# Fitting a minibinder to ACP phosphodiesterase

An arginine sits in a loop of ACP phosphodiesterase from a Gammaproteobacteria bacterium, amid a short run of basic residues. Nearby helices add acidic and hydrophobic side chains to the site, giving our 63-residue minibinder a varied surface to match.

Target sequence: MNHLAHLALAGESPHLVVGGFLGDFVKGRLDNRFEPGIEAGIRLHRAIDAFTDHNPKVRLAASRFEVHLRRYSGILLDILFDHLLAKEWENYYEDDLEEFSQHVLSLLVDNSDHLPPEALEVAIRMHRVNSLSKYGDVRFLENAFENISRRLTRKNPVADAVDSCLALLPDLRQDFQEFYPELMLYCADWNAP

Starting binder: SFMDGMSPEFRELFMELLRALEDALEAYEEEDEDGDGDSAANEEIREEGRKAMRTALRIIIFM

Modelled complex:
Amino acid sequence: MNHLAHLALAGESPHLVVGGFLGDFVKGRLDNRFEPGIEAGIRLHRAIDAFTDHNPKVRLAASRFEVHLRRYSGILLDILFDHLLAKEWENYYEDDLEEFSQHVLSLLVDNSDHLPPEALEVAIRMHRVNSLSKYGDVRFLENAFENISRRLTRKNPVADAVDSCLALLPDLRQDFQEFYPELMLYCADWNAP
Amino acid sequence: SFMDGMSPEFRELFMELLRALEDALEAYEEEDEDGDGDSAANEEIREEGRKAMRTALRIIIFM
Repeated sequence: MNHLAHLALAGESPHLVVGGFLGDFVKGRLDNRFEPGIEAGIRLHRAIDAFTDHNPKVRLAASRFEVHLRRYSGILLDILFDHLLAKEWENYYEDDLEEFSQHVLSLLVDNSDHLPPEALEVAIRMHRVNSLSKYGDVRFLENAFENISRRLTRKNPVADAVDSCLALLPDLRQDFQEFYPELMLYCADWNAP
Repeated sequence: SFMDGMSPEFRELFMELLRALEDALEAYEEEDEDGDGDSAANEEIREEGRKAMRTALRIIIFM
């Protein structure tokens, strides 16, 4: 899963949302250097990635890729599942995707004193363009693969994977529809005392 | 452009993440060529590579 899913699953508390974002930026053991709600959000972010990586429905999705792409399936699914979540947002959430995106990105910027400089710079850039609201557009996928291809200096199969990914979307959509409700229930129960 | 207005601190992080991404992709290619390298050591390298690639992609792609 990527930014959209992690922010959607973080919960309603601003500190949980901040922690859900910071999971990609904060490494290592959590030792109370952040507010307790932020550290709880980081722990949930890590739990979401672990739950996703070990889920049988996600492993089925990973097995659909061509053999030479299959070891990169975790990266590819991070992109594709956020695209599918955004494209079918109303199946999972009551609020509008554009309004959700504006709300959570504003929360990150409004909590800038809790963000490391590199995380704040990403949050500001995402906020300027309301980036999460665009994840359902196929041009988002094409731009994602173009960004990878343009920035890598060595040949790799991931840079040329866009056509394979687009061809798999109908099957991956079915996998996502079975997987994401399980992840939503996991996150709801995870915060229970 | 994505690079425009980038702080020196963010540029440094971004370049480290690109390097980690390329190293992880290279490690995957080397395993294919060898076919039967040290499984425990290679699994640790692959796990660290997956984490680095995930972080790099979330930062590089999602503007």

All structures and binding effects here are computed estimates, and none has been tested in the lab. Each round mutates the binder and compares it with the baseline, the best design so far.

## Round 1: L57V

Leu57 lies in the binder's second helix. The starting design has no reliable pose, so its contacts are unknown.

Valine ranks better and enters the baseline. It rests against the target's Ile75, Ile79 and Ile148, a hydrophobic cluster that may suit a compact side chain.

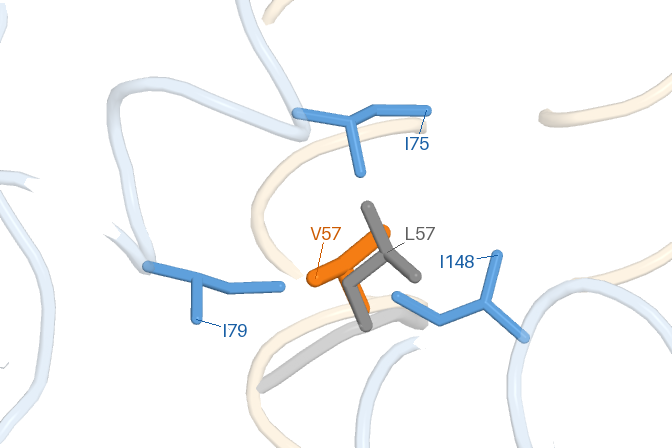
L57V beside target Ile75, Ile79 and Ile148, with the old side chain gray, the new one orange and target residues blue. Only one of the repeated predictions is pictured each time, with dashes for its possible hydrogen bonds; the text counts only contacts that most of the models share.

## Round 2: E22K

Glu22, in the binder's first helix, lies against target Leu152 and Thr153 and hydrogen-bonds to the threonine's side chain and backbone.

Lysine ranks worse, leaves the pose uncertain and is dropped. It cannot accept those hydrogen bonds, and its positive charge probably suits this basic loop poorly.

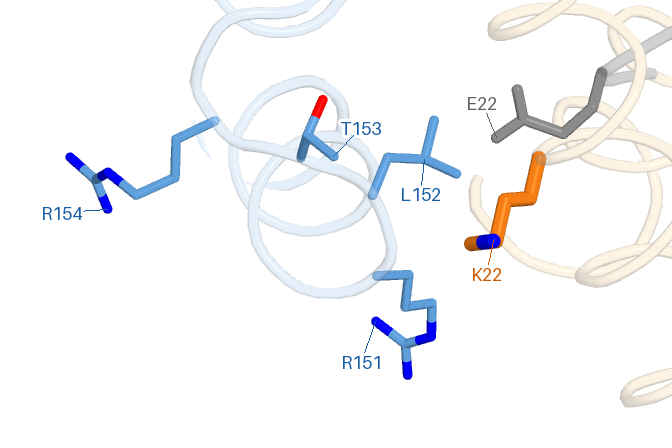
E22K with target Arg151, Leu152, Thr153 and Arg154.

## Round 3: F10H and I61T

In the first helix, Phe10 touches the target's Glu118 and Glu121. In the second, Ile61 meets target Phe140, Ala144 and Ile148.

The pair is far inferior by the score and is discarded. No dependable pose remains. A polar threonine in a hydrophobic patch is a plausible cause, but the histidine could also contribute.

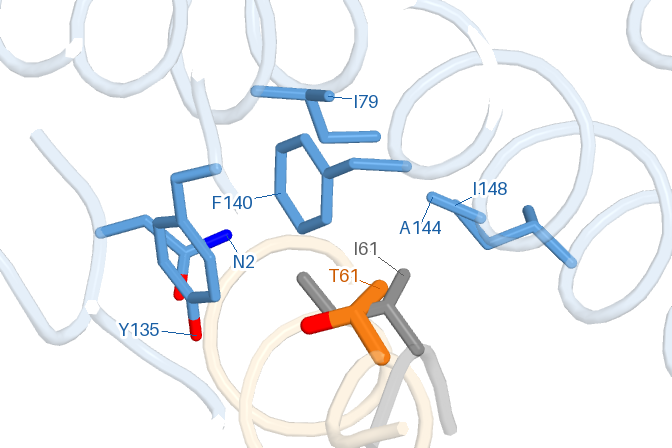
I61T with target residues including Phe140, Ala144 and Ile148.

## Round 4: E29D

The binder's Glu29, in the first helix, rests against target Arg71 and forms a salt bridge with it.

The ranking hardly moves, so glutamate stays. Aspartate bridges to both Arg71 and Arg154 of the target, while binder Tyr28 and Arg50 lose contacts. Either acid seems to serve here.

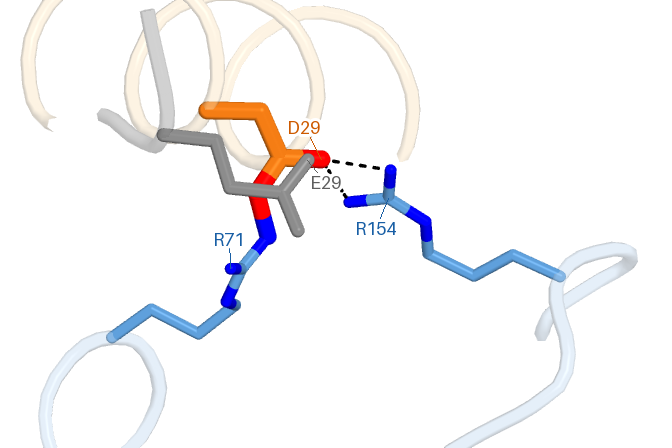
E29D with target Arg71 and Arg154.

## Round 5: F10A and R54K

Phe10 still touches target Glu118 and Glu121, while Arg54, in the second helix, forms salt bridges with target Asp49 and Asp53.

Together the mutations are predicted to boost binding, and both are kept. Ala10 retains Glu118, and Lys54 retains the Asp53 bridge. Binder Glu9, Leu13 and Thr55 gain contacts with target Pro117, Phe25 and Asp24, respectively. Smaller side chains may let the helices settle differently, though neither mutation can be credited alone.

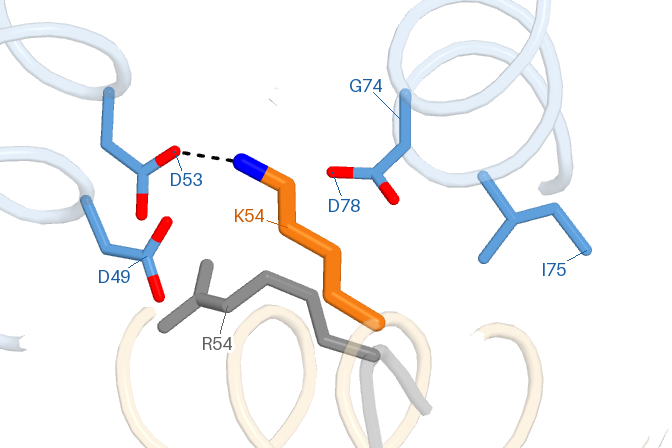
R54K with target residues including Asp49, Asp53 and Asp78.

## Round 6: E22F

The binder's Glu22 now adds a salt bridge and a backbone hydrogen bond with target Arg154 to its Leu152 and Thr153 contacts.

Phenylalanine ranks far worse and is rejected. The binder no longer has a well-defined pose, likely because the ring supplies neither the charge nor the hydrogen-bonding oxygens of glutamate.

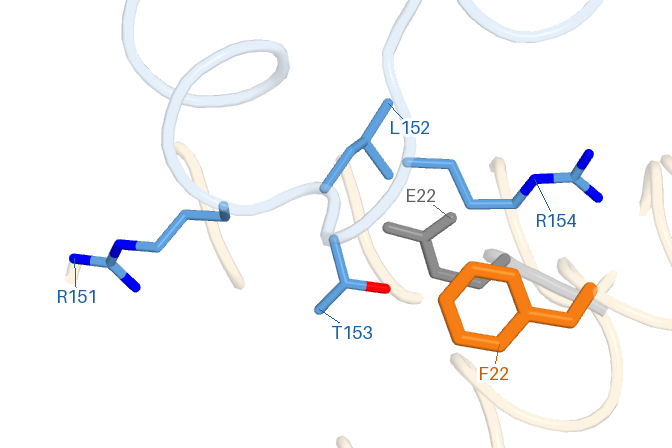
E22F with the target stretch from Arg151 to Arg154.

## Round 7: A10V, E16I and E22A

All three positions are in the first helix. Ala10 touches target Glu118, Glu16 pairs with target Lys27, and Glu22 holds the target's Leu152–Arg154 loop.

This combination is predicted to diminish binding sharply, so the baseline stands. Val10 and Ile16 find no lasting partner, Ala22 only grazes Leu152, and binder Ser7 loses its hydrogen bonds to target Glu121. Removing Glu22 fits the earlier losses, but the other mutations may share the blame.

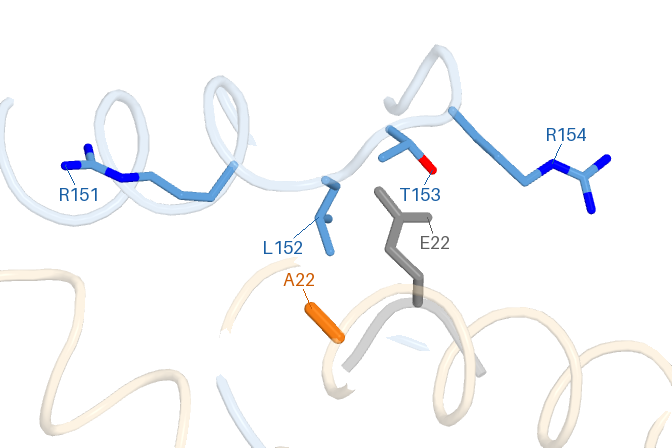
E22A with target Arg151, Leu152, Thr153 and Arg154.

## Round 8: G5R

Gly5, in the binder's opening loop, only brushes target Glu121 and Arg125.

Arginine is inferior by the score and is left out. Its contacts are just as faint, so they do not explain the decline.

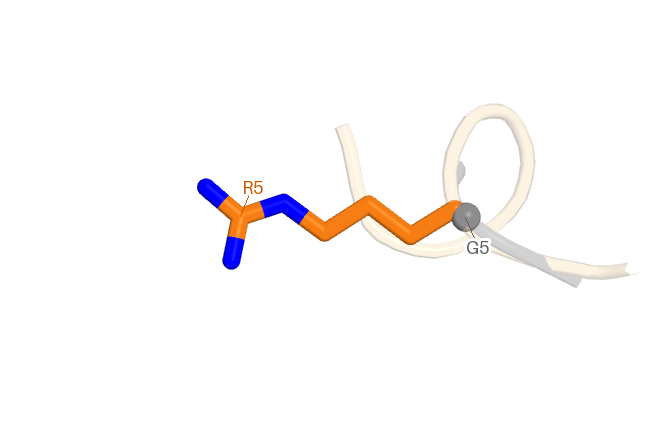
G5R, with no target residue close enough to be drawn.

## Round 9: T55R

Thr55, in the second helix, leans on the target's Asp24.

The result is essentially a tie, and threonine remains. Arginine hydrogen-bonds to the Asp24 backbone and reaches target Lys27, where the cost of neighboring positive charges may cancel the gain.

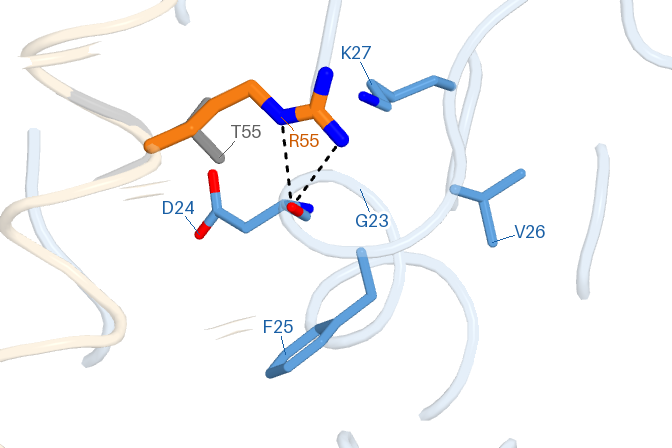
T55R with the target stretch from Gly23 to Lys27.

## Round 10: I60T

The binder's Ile60, in the second helix, lies against target Arg151.

With threonine the design ranks far worse and loses its reliable pose, so isoleucine stays. Arginine has a hydrocarbon stem beneath its charged tip, which a larger, nonpolar neighbor may cover better.

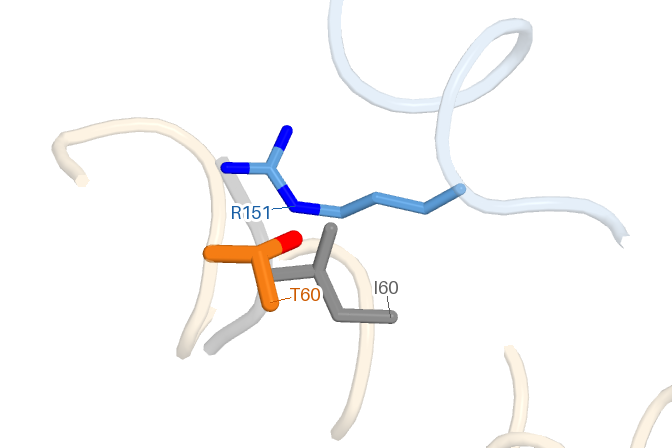
I60T beside target Arg151.

## Round 11: E9P

Glu9, near the start of the first helix, touches target Pro117.

Proline is superior by the score and joins the baseline. It touches the same residue, so new contacts do not explain the gain. Proline may steady the beginning of the helix, and it also removes a negative charge near target Glu118.

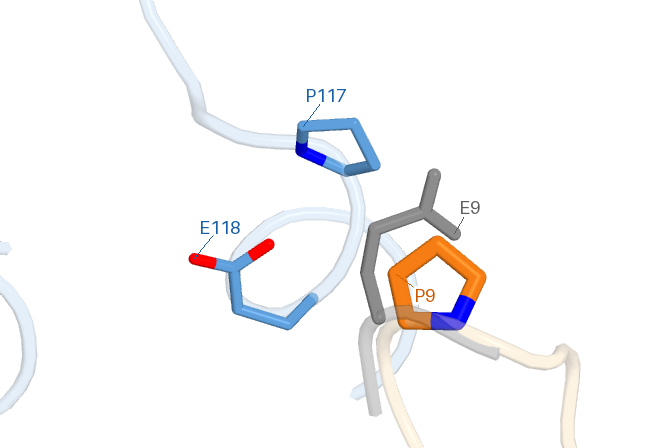
E9P with target Pro117 and Glu118.

## Round 12: F14Y, Y28I and F62W

In the first helix, Phe14 contacts target Arg151, and Tyr28 contacts target Arg70 and Arg71. Phe62, ending the second helix, sits among target His3, Met126, Ser131 and Tyr135.

The trio ranks better and is carried forward. Tyr14 adds a hydrogen bond to Arg151, and Ile28 keeps Arg71. Trp62 trades His3 for target Phe140 and hydrogen-bonds to Tyr135, while binder Asp32 gains a salt bridge with Arg71. The added polar contacts may help, but their shares cannot be separated.

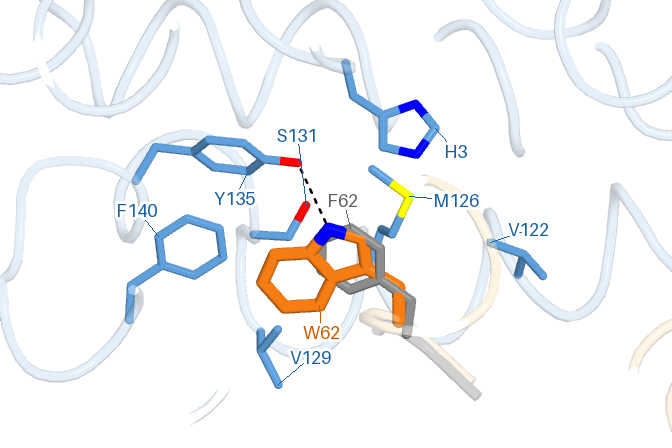
F62W with target residues including Met126, Ser131, Tyr135 and Phe140.

## Round 13: M6W, R50D, T55R and I61L

Met6, in the opening loop, skims target Glu121 and Arg125. In the second helix, Arg50 has no consistent partner, Thr55 touches target Asp24, and Ile61 meets target Phe140 and Ile148.

The set is predicted to boost binding and becomes the baseline. Trp6 lies across target Glu121, Val122 and Arg125, and Asp50 just reaches target Arg71. Arg55 repeats its earlier contacts, while Leu61 touches target Phe140 and Ala144. Tryptophan's broader surface may contribute. T55R made no difference alone, which hints that the gain depends on the other mutations.

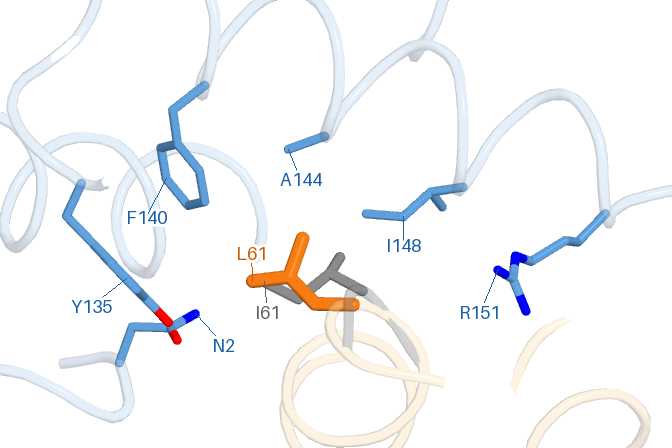
I61L with target residues including Phe140, Ala144 and Ile148.

## Round 14: Y14I and R58H

The binder's Tyr14 rests on target Arg151. Arg58, in the second helix, forms salt bridges with target Asp24, Asp49 and Asp78, plus hydrogen bonds with Met1, His3 and His45.

These mutations rank worse, and neither is kept. Ile14 loses steady contact. His58 hydrogen-bonds to His3, Asp24 and Asp78, but the salt bridges vanish. A shorter, mostly neutral histidine probably matches this acidic pocket less well, though losing the tyrosine may matter too.

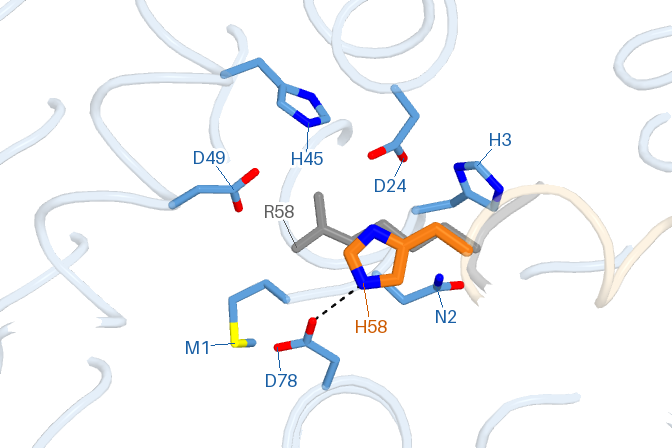
R58H with target residues including Asp24, His45, Asp49 and Asp78.

## Round 15: W62F

The binder's Trp62 contacts target Met126, Ser131, Tyr135 and Phe140, with a hydrogen bond to Tyr135.

Going back to phenylalanine leaves the ranking about level, and tryptophan is retained. Phe62 gives up Phe140 and the hydrogen bond but regains target His3. Either ring seems adequate, suggesting that tryptophan was not the main source of the gain in round 12.

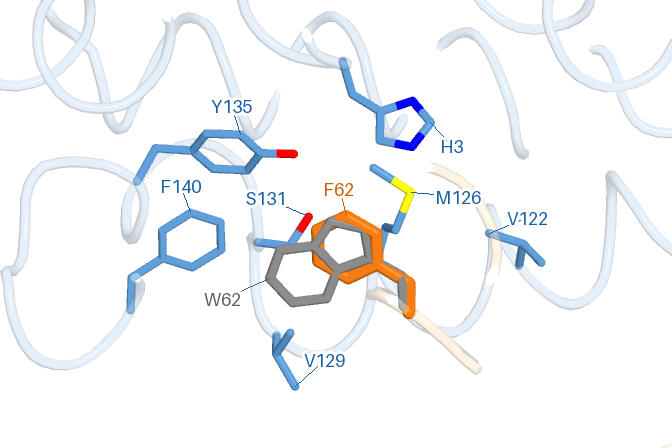
W62F with target residues including His3, Met126, Tyr135 and Phe140.

## Round 16: F2Y, E31D, L61A and W62M

Phe2, in the opening loop, touches target Arg151, and Glu31, in the first helix, pairs with target Arg71. Leu61 and Trp62 occupy the patch around target Phe140.

The variant is far inferior by the score and is set aside. Tyr2 keeps Arg151, but Asp31 loses its salt bridge. Ala61 touches target Ala144 and Ile148, while Met62 shifts toward target Asn2 and Ile79. Binder Glu26 also loses target Arg154. Reduced hydrophobic bulk and lost charge pairs could both be responsible.

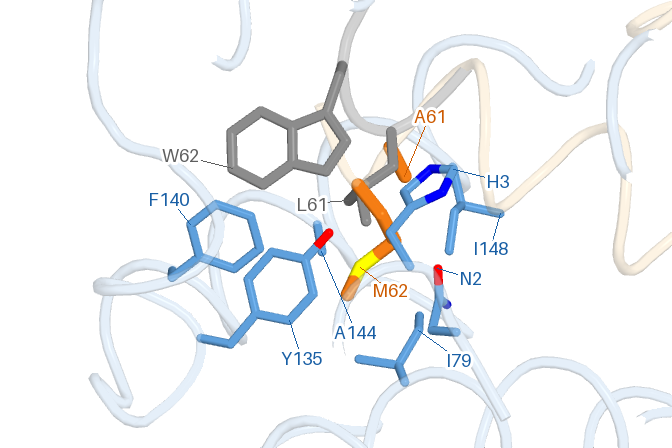
L61A and W62M with target residues including Ile79, Tyr135, Phe140 and Ile148, the old binder overlaid on the new pose.

## What this target wants

The best design is the baseline from round 13, which ranks far better than the start and has a confidently predicted interface. It carries M6W, E9P, F10A, F14Y, Y28I, R50D, R54K, T55R, L57V, I61L and F62W.

Final binder: SFMDGWSPPARELYMELLRALEDALEAIEEEDEDGDGDSAANEEIREEGDKAMKRAVRIILWM

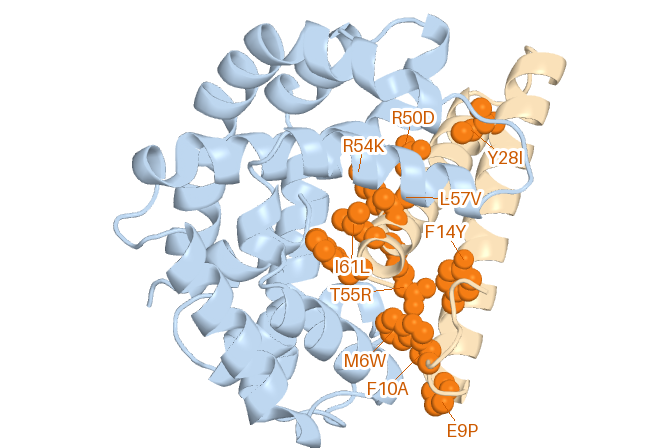
The final complex, with the target pale blue, the binder pale orange and side chains that differ from the start as orange spheres.

The predictions favor acids facing the target's basic residues. Binder Glu22 has the clearest support, hydrogen-bonding to the loop at Thr153 and Arg154, while Glu26, Glu29 and Glu31 pair with Arg154 or Arg71. The target's acidic side is matched by binder Arg58 among Asp24, Asp49 and Asp78, and by Lys54 at Asp53, though neither was tested alone.

They also favor nonpolar side chains along the second helix: a compact Val57 against target Ile75 and Ile148, Ile60 against target Arg151, leucine or isoleucine at 61, and an aromatic ring at 62 beside target Tyr135. Proline is preferred over glutamate at binder position 9.

The binder changes to avoid are lysine or phenylalanine at 22, threonine at 60 and arginine at 5. Removing the charge at 58, or making 61 small or polar, also looks risky, although that evidence comes only from combined mutations.